The surface this binder covers is made largely of loops. One carries a proline, serines and an arginine, another is rich in glycine, and charged side chains lie nearby. It belongs to a DUF4177 domain-containing protein from Bacteroides, and the binder is an 83-residue, three-helix minibinder. Every structure and outcome here is a prediction, with no measured affinity behind it.

Target sequence: MRKVLFIFVLMSLALSAHAQLRTVYCEMIGTGSPSGRSIKISFDFGEQKYYYKASSDNQIVDADGEVIDFSSMIDALNYMANRGWKLHTAFSAAVKGQGGAETYRYILFKEIGNGESIMDGIRLLGEYKQEQKEEKERKQAAEDTKKSGWDDVYK

Starting binder, which is also the initial running best: SPAYVSDEELEAMANYFKDEVGLDFAEDFVDLILWDYLVEKGISAADFNPNLQSADFRGFVDWVLANRDDVLAAYEKWKRKHQ

This is the structural model for those sequences.
Amino acid sequence: MRKVLFIFVLMSLALSAHAQLRTVYCEMIGTGSPSGRSIKISFDFGEQKYYYKASSDNQIVDADGEVIDFSSMIDALNYMANRGWKLHTAFSAAVKGQGGAETYRYILFKEIGNGESIMDGIRLLGEYKQEQKEEKERKQAAEDTKKSGWDDVYK
Amino acid sequence: SPAYVSDEELEAMANYFKDEVGLDFAEDFVDLILWDYLVEKGISAADFNPNLQSADFRGFVDWVLANRDDVLAAYEKWKRKHQ
Repeated sequence: MRKVLFIFVLMSLALSAHAQLRTVYCEMIGTGSPSGRSIKISFDFGEQKYYYKASSDNQIVDADGEVIDFSSMIDALNYMANRGWKLHTAFSAAVKGQGGAETYRYILFKEIGNGESIMDGIRLLGEYKQEQKEEKERKQAAEDTKKSGWDDVYK
Repeated sequence: SPAYVSDEELEAMANYFKDEVGLDFAEDFVDLILWDYLVEKGISAADFNPNLQSADFRGFVDWVLANRDDVLAAYEKWKRKHQ
């Protein structure tokens, strides 16, 4: 009876941990080059501050901050699948007023636990650029403080 | 529907950069920087006239020259990715 109760408690804890997952979504957006030889793929994780900016900031970069040149929507989907994302639906949208080219849109989803970042394993160009700007500003501020010599004047 | 810039038109543009501007760009790179130009200027690819004598193409060439150092740096990066 003790062993059966202990197994039931362990199974209940496992089910509760699984039930703490939440579903998150992103949109993967592909547009073709003027010649149709290449595709640019951007991602929308629902963050509002880049809504009005150029879509290049929403492209994925590698560890060196270089945009990853996906060969196709499927190539990008496989990249996202390796990071736990699944395809929910795919469609094309007519955006004739913005250039006349159709775009391809994949809605992706995954389940994440509490404390997991939606962006785990993914870094956007806009984020990389901001980090580089802030690092440059910190270096300049540190140099200005060193040149002034004021760090020893105050207790 | 076909691409907005044909392979023949893209080749002609690349040859123009090589022969008239002295910038020996691969065709695939010209395609990418044209894309960047159109996005920056808010020009639809469907509305861009790729004829070498057009005002549209001249605007593109002028933009490349105005940003020459950045475009050349981008080309060096592109070449490294495609080695």

The first mutant puts glutamate in place of the binder's Asp7, tryptophan in place of Glu27 and glutamine in place of Leu32. Both original acids form salt bridges with the target's Arg37, while the leucine only grazes its Ser38 and Lys40. Predicted affinity falls, and the binder cannot be placed reliably. Disturbing the acids around the arginine is a plausible cause, though the three mutations cannot be separated.

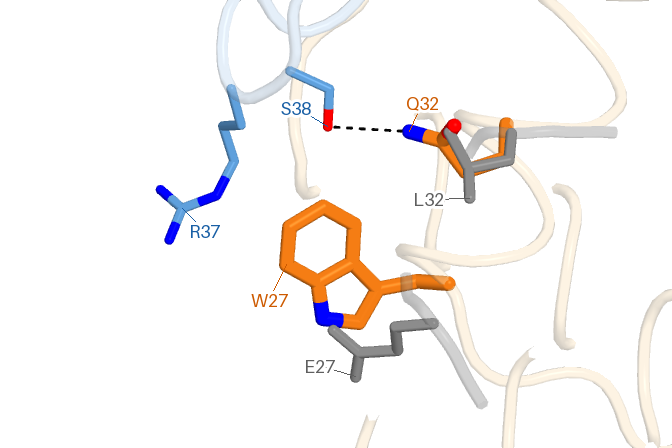
Glutamine for Leu32 and tryptophan for Glu27 near the target's Arg37 and Ser38, with old side chains gray, new ones orange and target residues blue. Here and below, any dashes link polar atoms that lie close in one sampled model; the discussion ignores those that don't recur across predictions.

Next come threonine in place of both Ala3 and Tyr4, and leucine in place of Asp31. Ala3 brushes the target's Pro34 and Ser35. Tyr4 makes a backbone hydrogen bond with that proline and rests against the target's Gly100 and Ala101, and Asp31 hydrogen-bonds to its Ser33 and Ser35. Predicted binding is far weaker, with no dependable pose. Leucine cannot accept the serines' hydrogen bonds, which may be part of the cost.

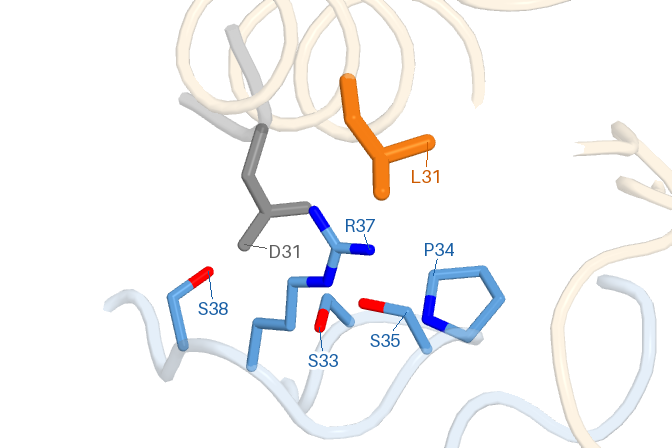
Leucine for Asp31 beside the target's Ser33, Pro34 and Ser35.

Another mutant has glutamine in place of Glu27, alanine in place of Asp28 and arginine in place of Ser44. The two acids pair with the target's Arg37, and the serine has no lasting partner. It is predicted to bind worse. The binder shifts, positions 27 and 28 lose contact, and the new arginine only skims the target's Gln98 to Gly100. This again suggests that the target's arginine needs negative charge around it.

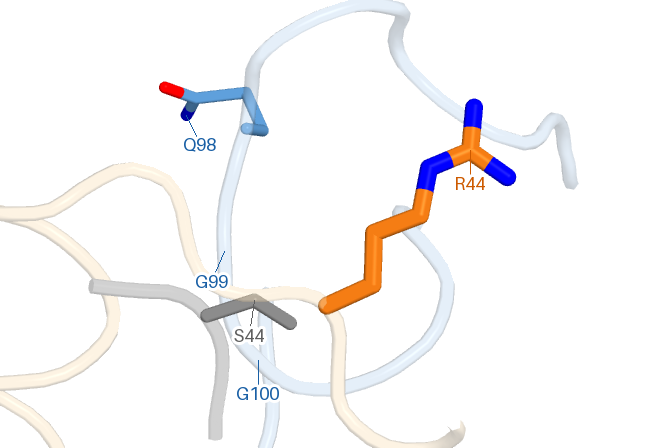
Arginine for Ser44 near the target's Gln98, Gly99 and Gly100.

Now tyrosine goes in place of both Glu27 and Ser44, and threonine in place of Trp35. The glutamate pairs with the target's Arg37, the serine is free, and the tryptophan lies across the target's Thr31 to Pro34 and Lys40. The modelled interaction gets much weaker, and no pose can be trusted. Charge and bulk change together, so the cause stays open.

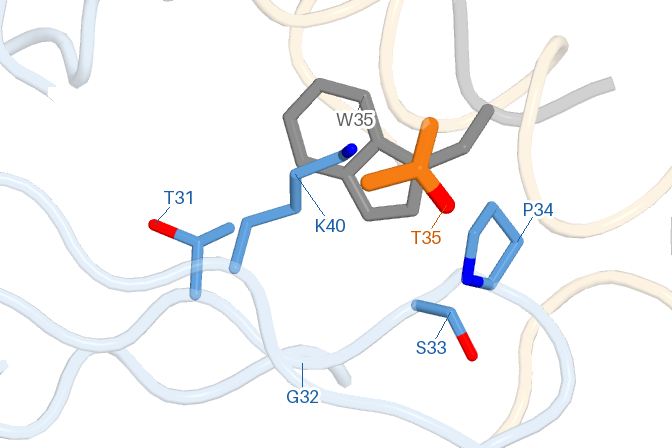
Threonine for Trp35 beside the target's Thr31 to Pro34 and Lys40.

The next mutation is glutamate in place of Val39, a residue on the second helix with no consistent target contact. Predicted affinity rises. The glutamate forms a salt bridge with the target's Lys40, which already pairs with the binder's Asp36. A longer, acidic side chain apparently reaches a charge that valine could not use, and Glu39 is carried forward.

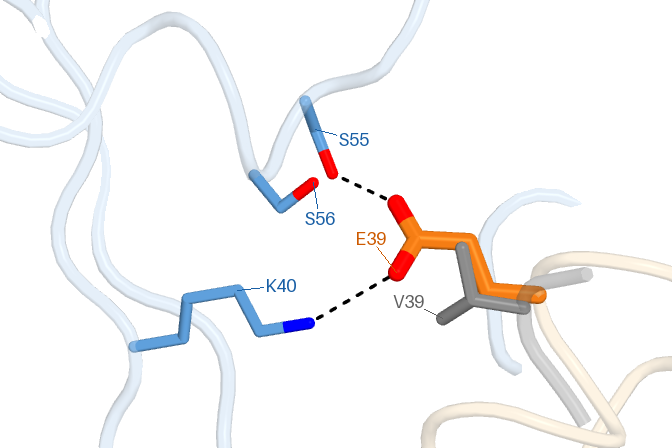
Glutamate for Val39 near the target's Lys40, Ser55 and Ser56.

On that background come serine in place of Trp35, aspartate in place of Ser44 and histidine in place of Lys77. The tryptophan covers the target's Thr31 to Pro34 and Ser38 to Lys40, the serine now grazes its Gly97 and Gly99, and the lysine forms a salt bridge with its Glu66. Predicted binding is stronger, and all three mutations join the running best. On the target, Ser35 touches only Pro34, Asp44 brushes Gln98 and His77 hydrogen-bonds to Glu66, while the binder's Tyr4 trades its Ala101 contact for a hydrogen bond to the Gly99 backbone. These contacts do not readily explain the gain, but the large ring is evidently dispensable in this combination.

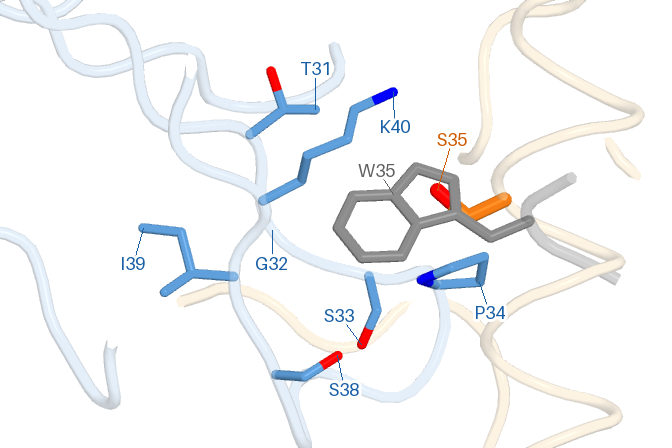
Serine for Trp35 beside the target's Thr31 to Pro34 and Ser38 to Lys40.

The following mutant has phenylalanine in place of Tyr4, proline in place of Leu34 and glutamine in place of Glu39. Tyr4 hydrogen-bonds to the target's backbone at Pro34, Gly99 and Gly100, Leu34 leans on the same proline, and Glu39 engages the target's Lys40 and Ser55. Predicted affinity falls steeply, leaving the pose uncertain. Any of three things could contribute: a missing hydroxyl, a lost charge or a proline disrupting the helix.

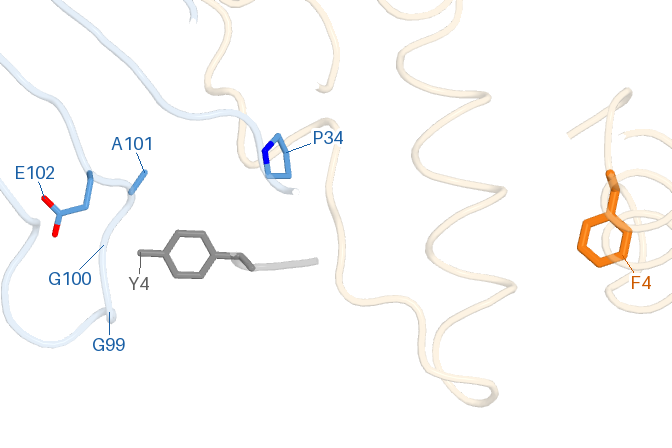
Phenylalanine for Tyr4, laid onto the earlier design's pose, near the target's Pro34 and Gly99 to Glu102.

Threonine in place of Ala3 is then combined with glutamine in place of Val5 and lysine in place of His77. Ala3 sits lightly against the target's Pro34 to Gly36, Val5 holds that proline by packing and a backbone hydrogen bond, and His77 bonds to the target's Glu66. This mutant is predicted to bind much worse. Thr3 presses on the target's Ser35, Gln5 keeps valine's contacts and Lys77 hardly reaches Glu66. Such modest differences leave the size of the drop unexplained.

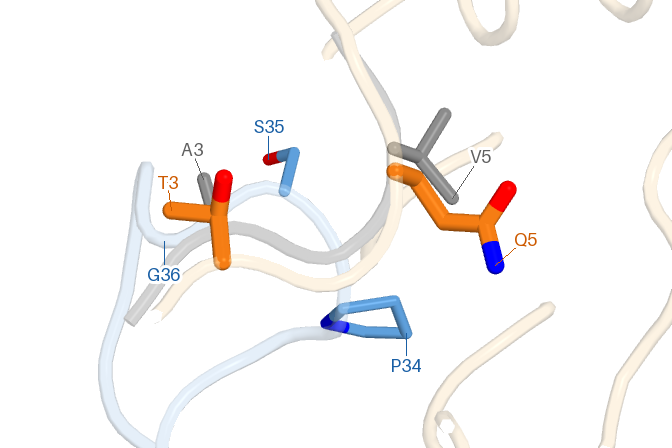
Glutamine for Val5 and threonine for Ala3 beside the target's Pro34, Ser35 and Gly36.

Isoleucine in place of Ala3 stands alone, at the spot that just meets the target's Pro34 to Gly36. It is expected to reduce affinity sharply, and the binder finds no convincing placement. There may be little room here for a branched side chain, which would also fit both mutants that carried threonine.

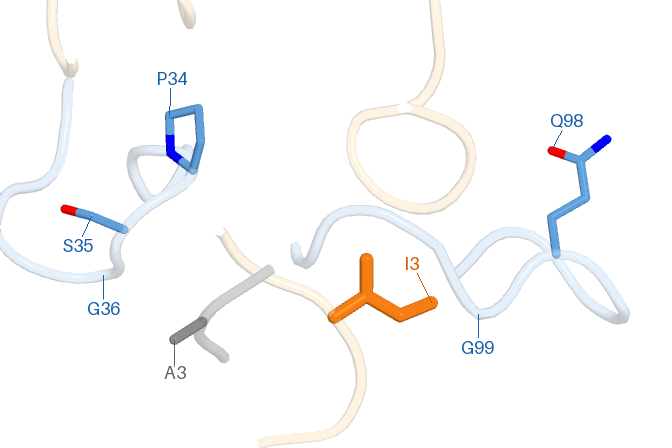
Isoleucine for Ala3, laid onto the earlier design's pose, near the target's Pro34 to Gly36, Gln98 and Gly99.

One residue earlier, glutamine goes in place of Pro2, which rests on the target's Glu102. Predicted binding is essentially unchanged. The glutamine keeps that contact and adds a backbone hydrogen bond. The binder's Asp44 gains a bond to the target's Gly97, while Tyr4 loses its bond to Gly99. Gains and losses may cancel, and the running best keeps its proline.

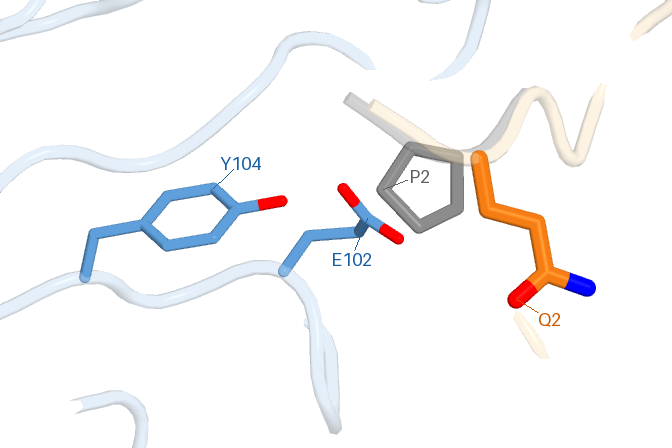
Glutamine for Pro2 near the target's Glu102 and Tyr104.

On the third helix, arginine goes in place of Lys81, which forms a salt bridge with the target's Asp69 and a hydrogen bond to its Val67 backbone. The modelled interaction gets weaker. Arginine keeps the salt bridge and lies against the target's Glu66 and Val67, but the backbone bond is gone. The binder's Arg80 picks up Glu66, and Tyr4 lets go of the target's Gly99. Lysine's compact tip seems to suit this site better than a broad guanidinium group of equal charge.

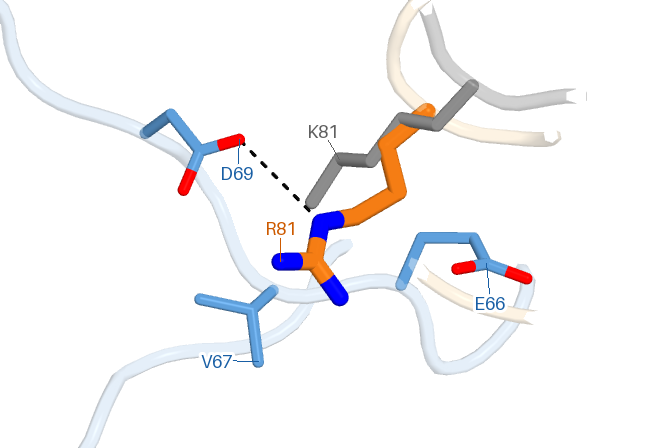
Arginine for Lys81 beside the target's Glu66, Val67 and Asp69.

Glutamine in place of Pro2 returns, with threonine in place of Val5 and aspartate in place of Lys81. On the target, the original residues contact Glu102, Pro34, and Val67 and Asp69, respectively. Predicted binding is much weaker, and the pose is unresolved. Since the glutamine was neutral alone, suspicion falls on the other two, especially an acid facing the target's Asp69.

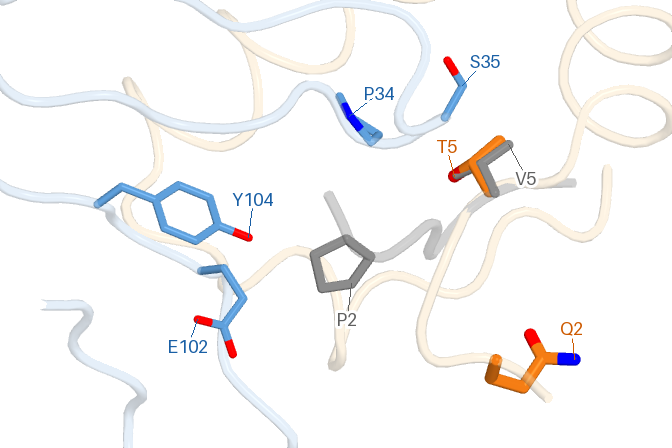
Glutamine for Pro2 and threonine for Val5, laid onto the earlier design's pose, near the target's Pro34, Ser35, Glu102 and Tyr104.

Methionine goes in place of Leu38, which makes only glancing contact with the target's Pro34. This mutant is predicted to bind better and becomes the running best. The methionine nestles against both Pro34 and Gly100 of the target, and the pose shifts. The binder's Ile43 gains a backbone hydrogen bond with Gly100, and Asp44 settles against the target's Lys96. Tyr4 gives up its bonds to the target's Gly99 and Gly100 but regains Ala101. A flexible, unbranched side chain probably fits between the two target loops and lets the binder's own loop draw in.

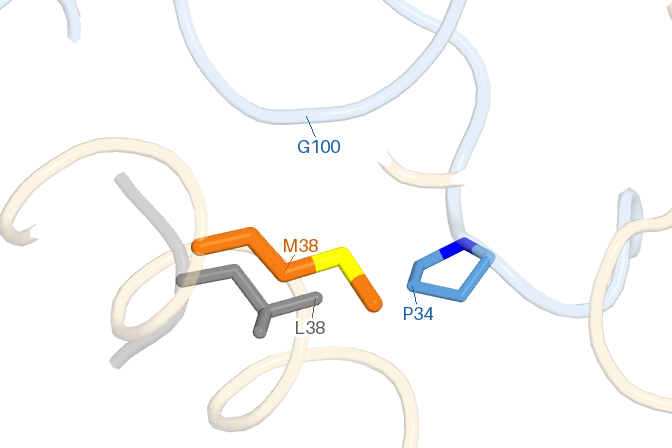
Methionine for Leu38 beside the target's Pro34 and Gly100.

Then come asparagine in place of Val5, isoleucine in place of Met38 and glutamine in place of Asp44. Val5 holds the target's Pro34, and Met38 spans that proline and Gly100. Asp44 now lies against the target's Lys96 and hydrogen-bonds to the backbone from Gly97 to Gly99. Predicted affinity falls a long way. Asn5 keeps valine's contacts, but the pose moves, and Ile38 and Gln44 merely skim the target's Pro34 and Gln98. The binder's Ile43 and Ala45 lose their backbone bonds to the target's Gly100, so the likely problem is release of the glycine-rich loop.

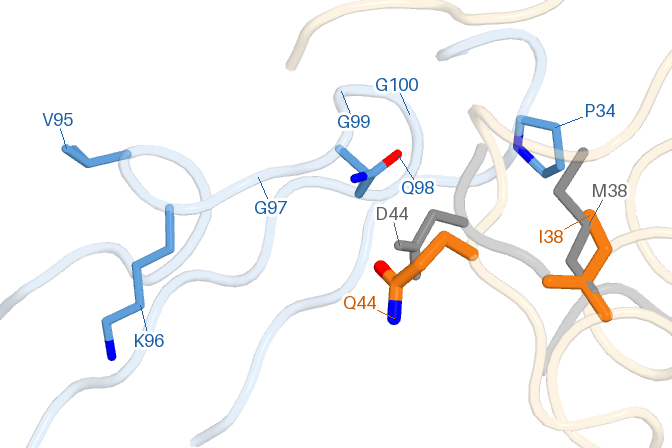
Glutamine for Asp44 and isoleucine for Met38 near the target's Pro34 and Val95 to Gly100.

Arginine goes in place of Asp36, which pairs with the target's Lys40 and hydrogen-bonds to its Tyr154. The mutation is expected to reduce affinity. The arginine finds no stable partner, and the binder's Ala45 stops resting on the target's Gly100. Putting a positive charge where an acid met the lysine is the likely cause.

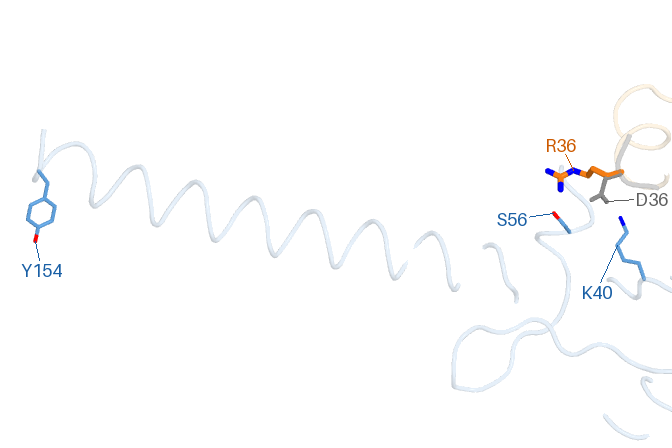
Arginine for Asp36 near the target's Lys40, Ser56 and Tyr154.

Another mutant carries glutamate in place of Val5, lysine in place of Glu39 and leucine in place of Ile43. The original residues engage the target at Pro34, at Lys40 and Ser55, and at the Gly100 backbone, respectively. It is predicted to bind far worse, with no reliable placement. Repulsion from the target's Lys40 would fit the other results at positions 36 and 39, though it is not isolated here.

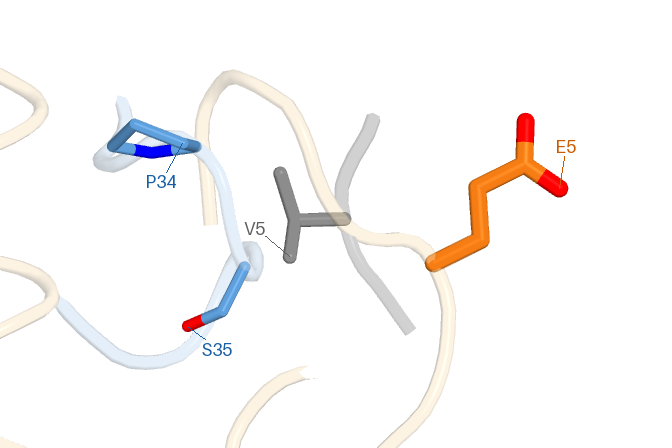
Glutamate for Val5, laid onto the earlier design's pose, near the target's Pro34 and Ser35.

Leucine in place of Met38 comes with asparagine in place of Asp44 and valine in place of Lys81. The methionine touches the target's Pro34 and Gly100, the aspartate grips its Lys96 to Gly99, and the lysine bonds to its Val67 and Asp69. The modelled interaction gets far weaker. All three replacements make only faint contact, and the binder's Ile43 and Ala45 again release the target's Gly100. New contacts from the binder's His77 and Arg80 to the target's Glu66 apparently cannot offset losses at two separate sites.

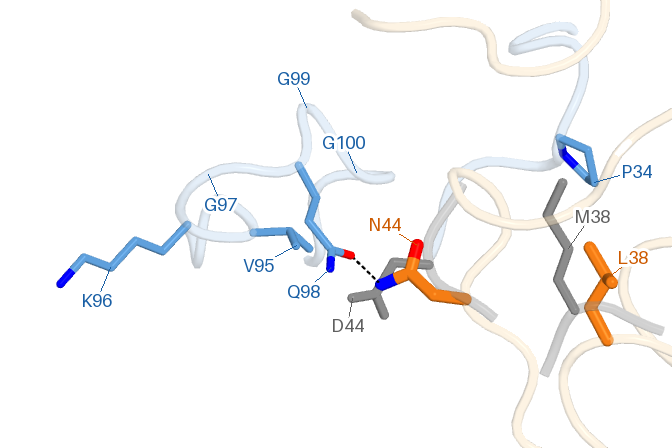
Asparagine for Asp44 and leucine for Met38 near the target's Pro34 and Val95 to Gly100.

Glutamine goes in place of Tyr4, which makes a backbone hydrogen bond with the target's Pro34 and lies against its Ala101. Predicted binding is weaker. Gln4 only brushes the proline, and the binder's Met38 loses the target's Gly100. The tyrosine may help seat this region against both loops, though a ring alone was not enough in the mutant that included phenylalanine.

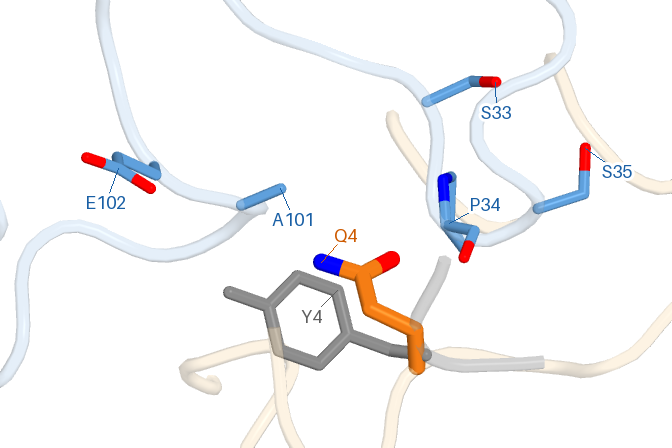
Glutamine for Tyr4 near the target's Ser33 to Ser35, Ala101 and Glu102.

The overall best design carries Ser35, Met38, Glu39, Asp44 and His77. Its predicted binding is far stronger than that of the starting binder, and its interface is modelled with confidence.

Final binder: SPAYVSDEELEAMANYFKDEVGLDFAEDFVDLILSDYMEEKGIDAADFNPNLQSADFRGFVDWVLANRDDVLAAYEHWKRKHQ

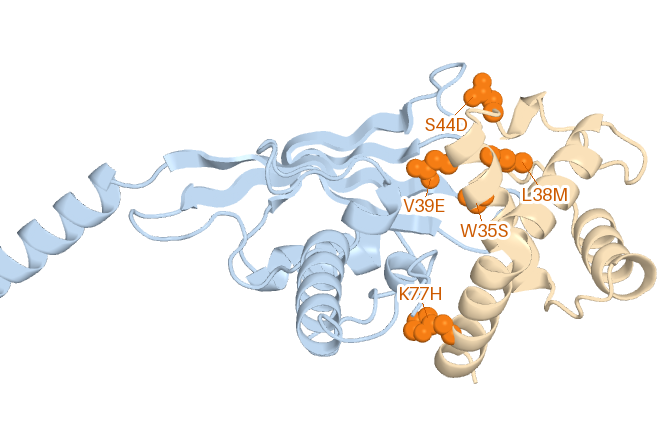
The whole final complex, with the target pale blue, the binder pale orange and the side chains that differ from the start as orange spheres.

The predictions favor a binder that meets this target's positive charges with acids: Asp7, Glu27 and Asp28 around the target's Arg37, and Asp36 and Glu39 at its Lys40. The evidence is cleanest at positions 36 and 39, each of which was changed alone. At the target's Val67 and Asp69, they prefer lysine at binder position 81, even over arginine.

They also favor a close fit to the two loops. The binder's Tyr4, Val5, Leu34 and Met38 surround the target's Pro34, and Asp31 bonds to the neighboring serines. The flexible Met38 also reaches the target's Gly100, while the binder's Ile43, Asp44 and Ala45 hydrogen-bond to the backbone of that glycine-rich loop. Ser35, Asp44 and His77 arrived together, so their individual worth is unknown, and position 2 tolerates glutamine. The changes to avoid, by these predictions, are branched bulk at binder position 3, positive charge facing the target's Lys40, stripping the acids from around its Arg37, and anything that loosens the hold on either loop.